The target was a protein containing a reverse transcriptase RNase H-like domain. Its site, facing a nanobody binder, was a largely helical surface mixing hydrophobic, polar and charged side chains.

Target sequence: MSSPVLIAPDFEKQFKLAVDASDNGIGAVLLQADEHGVDHPVCYYSKKFDKHQKNYSTIEKETLALILGLQHFDVYLGTTSFPITVYTDHNPLTFLSKMKNKNQRLMRWSLFLQSYNVDIKHIKGEDNVVPDSLSRI

Starting nanobody: QLQLQESGPGLVKPSETLSLTCTVSGGSILRDYFLWGWIRQPPGKGLEWIGHILVDVGPDYEPSLENRVTISVDTSKNQFSLKLSSVTAADTAVYYCARFTRGRKVDHRGQGTLVTVSS

Modelled complex:
Amino acid sequence: MSSPVLIAPDFEKQFKLAVDASDNGIGAVLLQADEHGVDHPVCYYSKKFDKHQKNYSTIEKETLALILGLQHFDVYLGTTSFPITVYTDHNPLTFLSKMKNKNQRLMRWSLFLQSYNVDIKHIKGEDNVVPDSLSRI
Amino acid sequence: QLQLQESGPGLVKPSETLSLTCTVSGGSILRDYFLWGWIRQPPGKGLEWIGHILVDVGPDYEPSLENRVTISVDTSKNQFSLKLSSVTAADTAVYYCARFTRGRKVDHRGQGTLVTVSS
């Protein structure tokens, strides 16, 4: 009989953010590592897409998951001096660098992301279990 | 140069919807890529964050208000709005529209408008 334990945020340490999207929404988890390098959740987030967002492409939905995660956790991520490690199964920076000139929405997403110091780490979708589960509720 | 101005009724009846508009001048909601939103100060209390919105992404709200609050943007009028449904006397406060930078820091704010919930 154990329950998941959220840890209190430590602003002296790096934050990590894991994100994922499904057809219907996004999931995100804010993480910090303990002294042994093991990640623990600080806070969870999920949000359903509106009707327009449900029609976005898969890569746009994954990019939106990162944007929404950064927006939601901005009270933690907007004040840190550390790079933010982001776990995702797509690289939104590569996508936006190629596509931002295609429309104003993608340009604005690119500008928002540039305001954060993110370090994208690719993770296979099968290994991104908690954000994936949150994205489906 | 950048100015934010609240407008809307100062008196709202209980159970009705509080509705405010913020007009932005000297800047562009669409082109100035910031978070736009609302804070309030109930009488004798500190400032409370209500929520903010990022254009083409959507809003984020204070969890305790999430079921009653809607923040929306009208880029053609360079305005954003607040609707708070099912108000009670506890929603009486000075309401400010604001532009937020990272960390929910307010870099520009309107003068505020008192909204009283009373029959």

All structures and outcomes here were computed, so take them as likely but unverified predictions. Numbering runs sequentially along each chain, without an antibody scheme. Each round mutated the best nanobody so far, the parent.

## Round 1

We began with aspartate in place of Tyr33 in CDR1 and tyrosine in place of Val57 in CDR2. Tyr33 had rested against the target's Arg108, Leu111 and Phe112, and Val57 against its Leu64, Ile67 and Leu68.

The pair was worth a look, because it severely impaired predicted binding. No reliable pose emerged. Perhaps tyrosine crowded the hydrophobic patch, or aspartate's charge suited its greasy neighbours poorly.

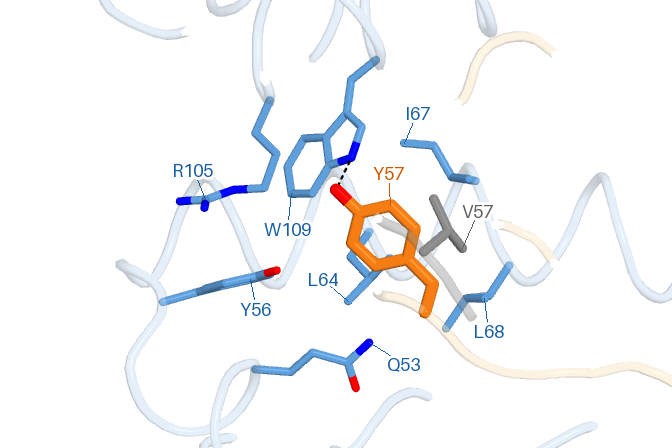
Tyrosine (orange) in place of Val57 (gray), with target residues in blue, including Leu64, Ile67 and Leu68. Each close-up shows one of several predicted models, with close polar atoms joined by dashes; some don't hold up in repeat predictions, and the text doesn't count them.

## Round 2

Next came glycine in place of Leu30 and proline in place of Tyr33. Both old side chains had leaned on target Arg108.

With these, the modelled complex seemed more tightly bound, and this became the parent. Gly30's backbone hydrogen-bonded to target Arg108, Pro33 covered target Leu111 and Phe112, and binder Leu35 also reached that phenylalanine. Smaller residues may have let CDR1 settle closer.

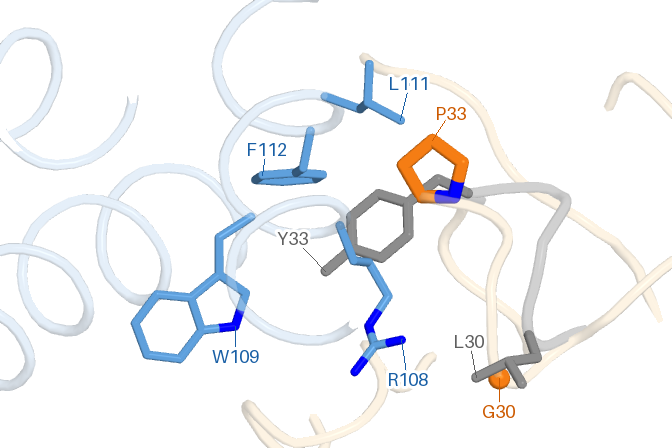
Proline in place of Tyr33 and glycine in place of Leu30, near target Arg108, Leu111 and Phe112.

## Round 3

This round put asparagine in place of Leu35, which touched target Gln71 and Phe112, and glutamine in place of Val57, which sat against target Leu64, Ile67, Leu68 and Trp109.

With both, the binder was predicted to grip far worse. It could not be placed with confidence, plausibly because polar amides made poor substitutes on hydrophobic surfaces.

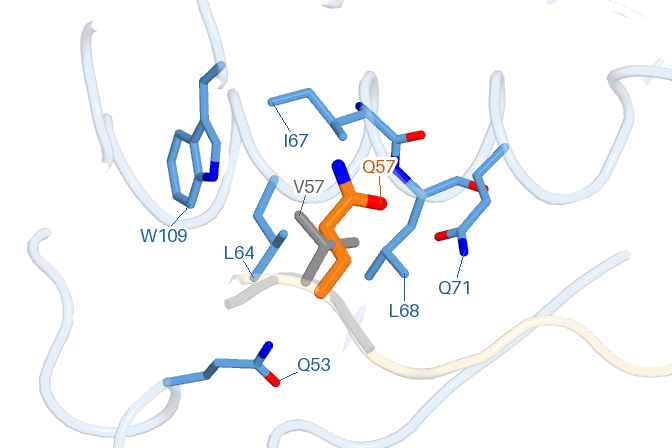
Glutamine in place of Val57, overlaid on the parent's pose, near target Leu64, Ile67 and Leu68.

## Round 4

Asparagine went in place of both Pro33, which covered target Leu111 and Phe112, and Asp60, which touched target Gln71 and hydrogen-bonded to His72.

Should both mutations be made, the prediction ran, recognition would improve, so this became the parent. Asn33 kept the packing and hydrogen-bonded to target Leu111's backbone. Asn60 only grazed the target, and binder Gly58 and Pro59 lost backbone hydrogen bonds, but binder Asp56 gained contacts, including a salt bridge to target Arg105. Those gains may have outweighed the losses.

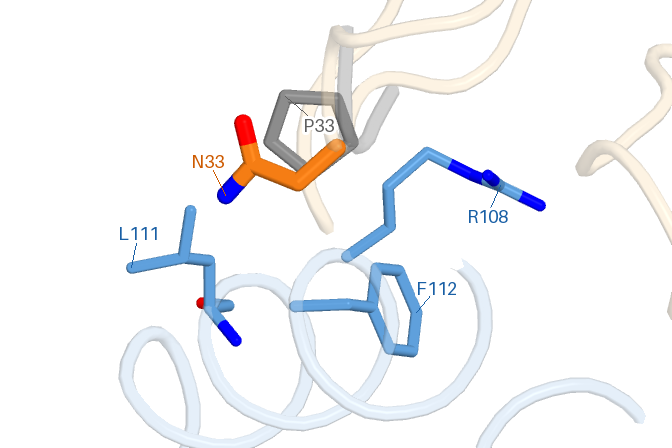
Asparagine in place of Pro33, near target Arg108, Leu111 and Phe112.

## Round 5

Then came asparagine in place of Asp56 and phenylalanine in place of the lightly engaged Asn60. Asp56 had formed salt bridges with target Arg105 and Arg108.

These deserved a look, because they greatly weakened predicted binding, leaving no dependable pose. Asparagine kept aspartate's shape without its charge, making lost salt bridges a likely cause, though phenylalanine may have contributed.

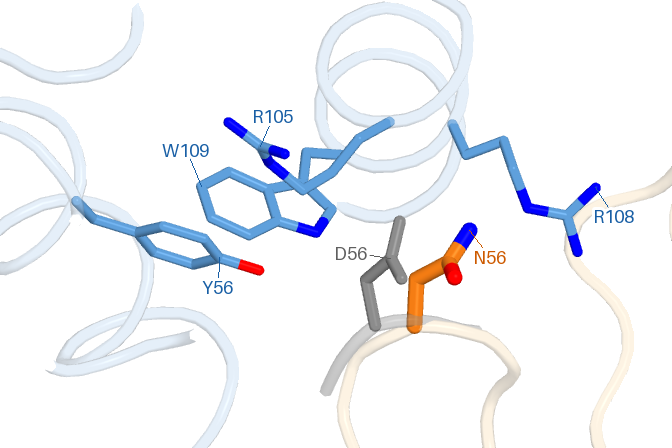
Asparagine in place of Asp56, near target Arg105 and Arg108.

## Round 6

Here we had proline in place of Gly30, whose backbone bonded to target Arg108, and leucine in place of Asp32, which brushed that arginine.

With these, the computed complex seemed far more loosely bound. Pro30 lost the hydrogen bond, Leu32 made no lasting contact, and binder Asn33 let go of target Leu111 and Phe112. Proline's rigid backbone may have reshaped the loop.

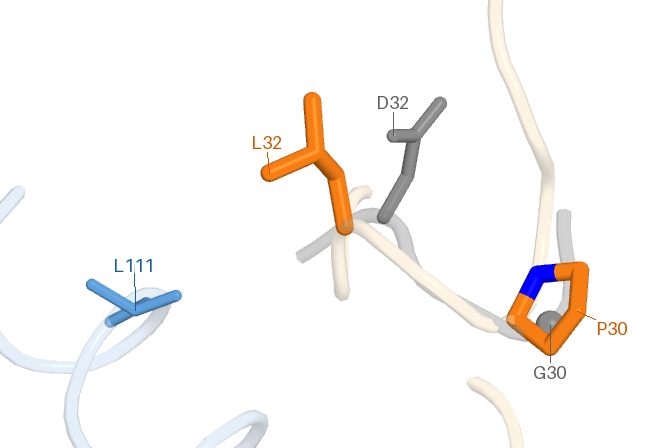
Proline in place of Gly30 and leucine in place of Asp32, with target Leu111.

## Round 7

This variant carried tyrosine in place of Gly58, which had no persistent contact, and phenylalanine in place of Arg102 in CDR3. Arg102 had hydrogen-bonded to the target's backbone at Gly78 and Ser115 and lain against its Tyr116.

With both, the binder's predicted grip was much poorer, and its pose uncertain. Phenylalanine's side chain could donate no hydrogen bonds, which may explain the loss.

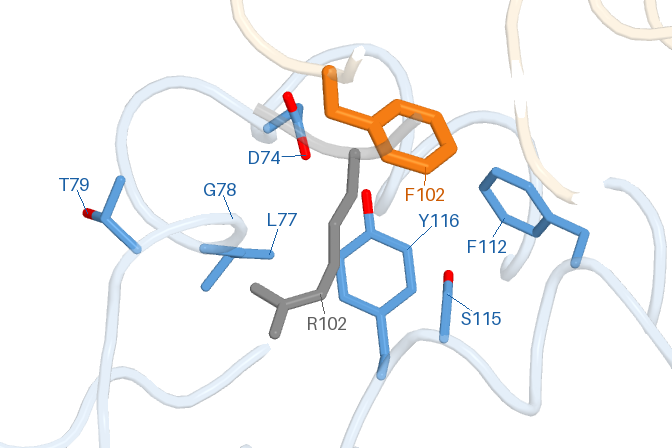
Phenylalanine in place of Arg102, near target Gly78, Ser115 and Tyr116.

## Round 8

Next were leucine in place of Asn33, which engaged target Leu111 and Phe112, and tyrosine in place of Asn60, which skimmed target Gln71 and His72.

Were both made, recognition was expected to deteriorate sharply. Leu33 touched only target Leu111, without the hydrogen bond, while Tyr60 met target Gln71. That new packing apparently could not compensate.

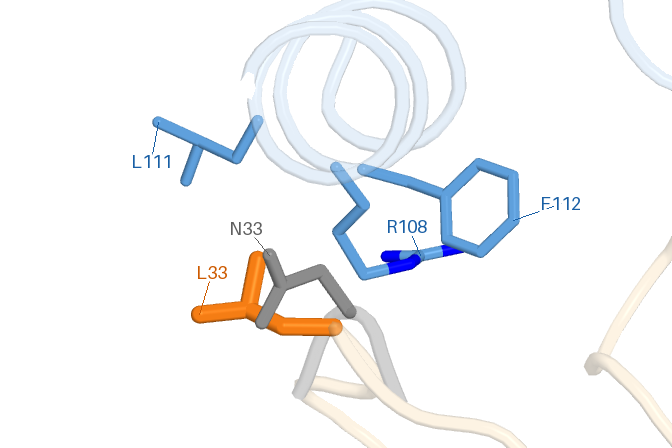
Leucine in place of Asn33, near target Leu111 and Phe112.

## Round 9

Methionine went in place of the salt-bridging Asp56, and alanine in place of Gly103, whose backbone bonded to target Asp74.

The pair merited attention, because it badly impaired modelled binding. No trustworthy pose remained. Lost charge was again a suspect, and alanine's methyl group may have crowded CDR3.

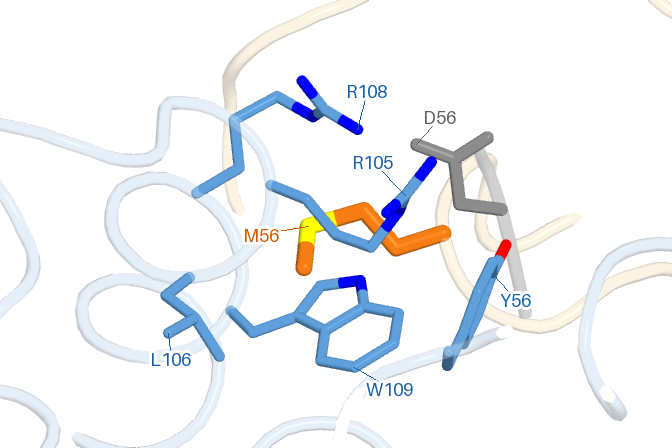
Methionine in place of Asp56, overlaid on the parent's pose, near target Arg105, Arg108 and Trp109.

## Round 10

Back beside target Arg108, we had phenylalanine in place of Gly30 and leucine in place of Asp32.

With these, the predicted complex seemed much looser. Phe30 lay against the arginine without glycine's hydrogen bond, and Leu32 hardly reached it. Round 6 also carried Leu32, so removing a negative charge near that arginine could explain both results.

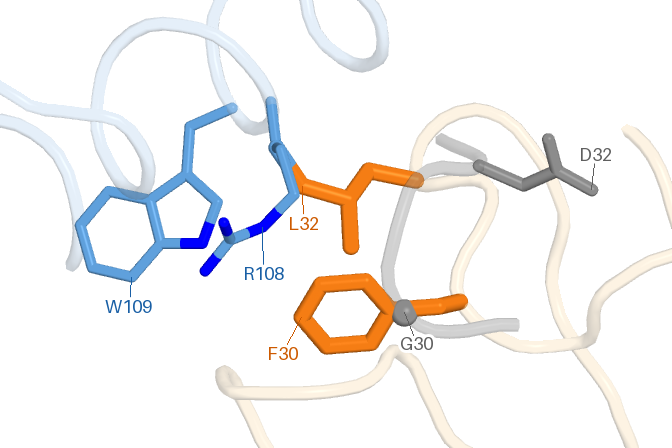
Phenylalanine in place of Gly30 and leucine in place of Asp32, near target Arg108 and Trp109.

## Round 11

Then came aspartate in place of Asn33, which bonded to target Leu111's backbone, and glycine in place of Asp56, the partner of target Arg105 and Arg108.

With both, the binder was expected to hold far more weakly, and found no convincing pose. Probably it missed the salt bridges, asparagine's hydrogen-bond donor, or both.

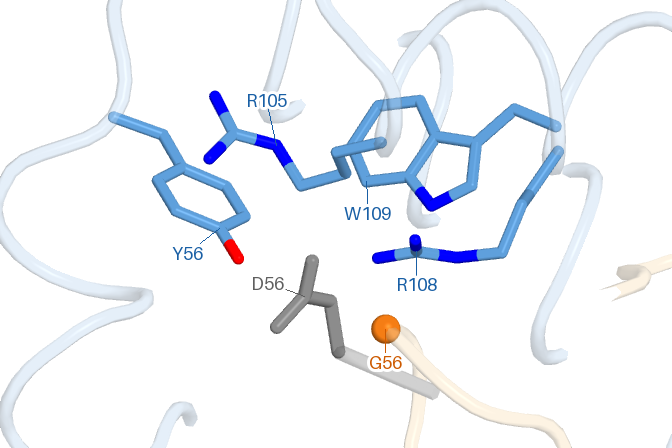
Glycine in place of Asp56, near target Arg105, Arg108 and Trp109.

## Round 12

This round put leucine in place of Asn60, beside target Gln71, and asparagine in place of Arg102, which spanned target Gly78, Ser115 and Tyr116.

Should both be made, recognition was predicted to suffer greatly. Leu60 rested on target Gln71. Asn102 reached target Ser115 and Tyr116 but not Gly78, presumably being too short. Binder Gly30 also lost its hydrogen bond.

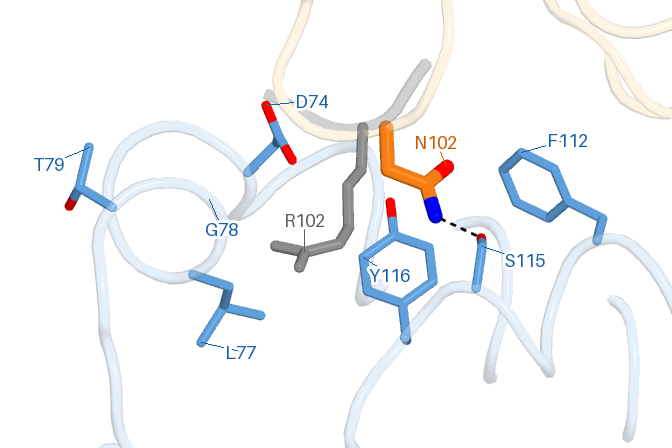
Asparagine in place of Arg102, with target Gly78, Ser115 and Tyr116.

## Round 13

Glutamine went in place of both Leu35, which touched target Phe112, and Asp56, which paired with the target's arginines.

These were worth examining, because predicted binding fell steeply. The pose was unresolved, but a neutral amide probably replaced neither leucine's hydrophobic surface nor aspartate's charge.

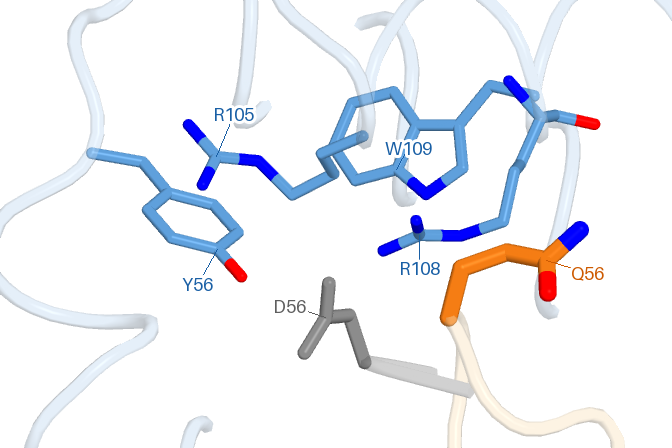
Glutamine in place of Asp56, near target Arg105 and Arg108.

## Round 14

CDR3 received lysine in place of Arg102 and glutamate in place of Gly103. The arginine had bonded to the target's backbone, the glycine to its Asp74.

With these, the modelled complex seemed far less tightly bound, with no settled pose. Positive charge alone may not have replaced arginine's branched hydrogen-bonding group, and target Asp74 may have repelled glutamate.

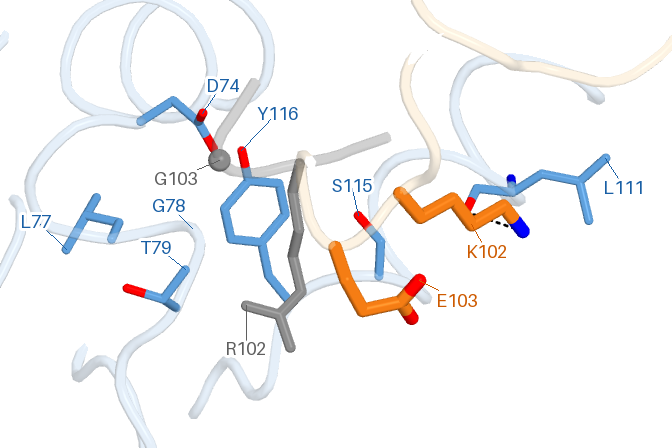
Lysine in place of Arg102 and glutamate in place of Gly103, near target Asp74, Gly78 and Ser115.

## Round 15

Next came tyrosine in place of Leu35, against target Phe112, and threonine in place of Gly103, beside target Asp74.

With both, the binder gripped far worse in the prediction. There was no reliable pose to inspect, but either larger residue might have lacked room.

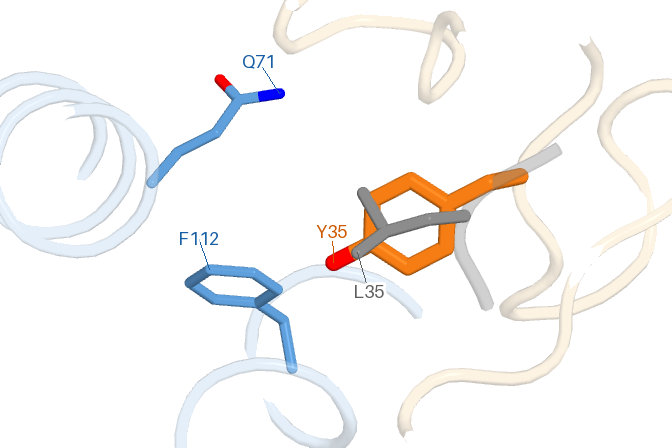
Tyrosine in place of Leu35, near target Gln71 and Phe112.

## Round 16

Tyrosine went in place of both Val55, whose backbone bonded to target Trp109, and Asn60, which grazed target Gln71 and His72.

Were both made, predicted recognition would deteriorate severely. Tyr55 leaned on target Arg108 and Tyr60 hydrogen-bonded to target His72, but binder Gly30 and Asp56 lost backbone bonds to target Arg108 and Gln53, respectively. The rings may have displaced the loops.

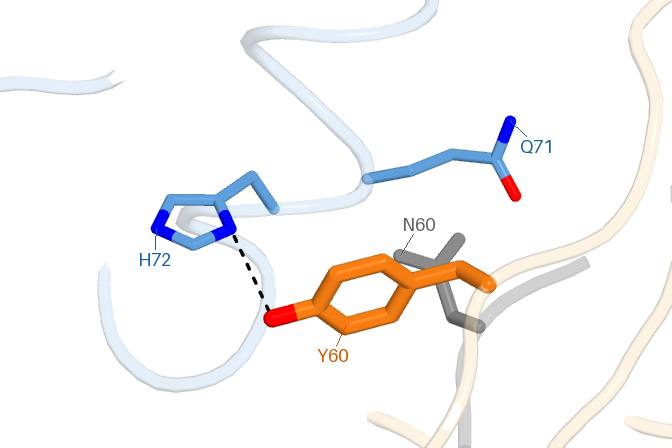
Tyrosine in place of Asn60, near target Gln71 and His72.

## Round 17

Here we had proline in place of Asn33, which bonded to target Leu111, and serine in place of Asn60, which brushed target Gln71 and His72.

The pair was worth a look, because it improved predicted binding, and both were kept. Pro33 gave up the hydrogen bond but nestled against target Arg108, Leu111 and Phe112, while Ser60 scarcely met the target. Binder Val55 and Arg102 gained packing against target Arg108 and Ser115, respectively. Because round 4 had improved while removing proline, position 60 may have mattered both times, though its sparse contacts did not explain how.

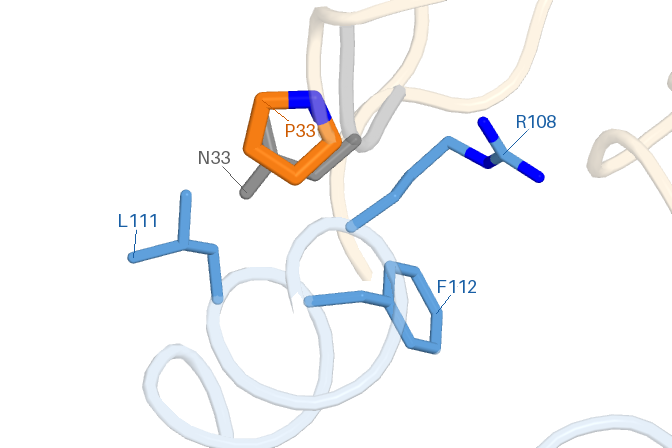
Proline in place of Asn33, near target Arg108, Leu111 and Phe112.

## What the predictions favored

Round 17 gave the best design, predicted to bind far better than the start. It carried glycine in place of Leu30, proline in place of Tyr33 and serine in place of Asp60.

Final nanobody: QLQLQESGPGLVKPSETLSLTCTVSGGSIGRDPFLWGWIRQPPGKGLEWIGHILVDVGPSYEPSLENRVTISVDTSKNQFSLKLSSVTAADTAVYYCARFTRGRKVDHRGQGTLVTVSS

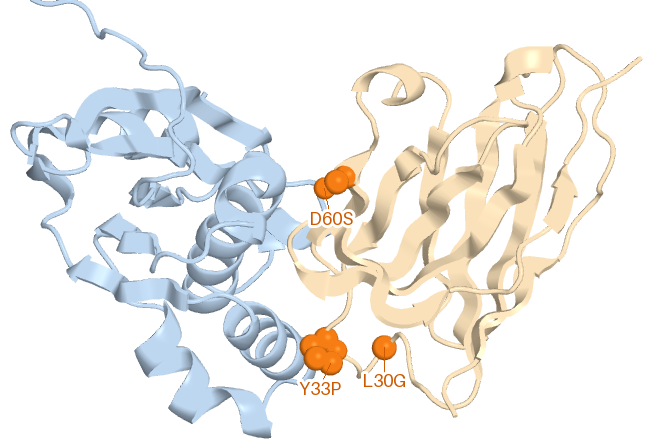
The final complex, with the target pale blue, the binder pale orange and side chains differing from the start as orange spheres.

Mutations always came in pairs, so each position's preference remained an inference. In CDR2, the predictions favored negatively charged Asp56 against target Arg105 and Arg108, and compact, hydrophobic Val57 against target Leu64, Ile67, Leu68 and Trp109. Around target Phe112, they favored the binder's nonpolar Pro33, Leu35 and Leu54, with asparagine also serving at 33. In CDR3, they favored Arg102's long reach to the target's backbone. Glycine suited binder positions 30 and 103, where the backbone did the bonding, and a small, neutral, polar residue suited 60.

The predictions argued against removing the binder's Asp32, Asp56 or Arg102, putting polar or aromatic residues at 35 or 57, and adding bulk at 30, 55, 60 or 103.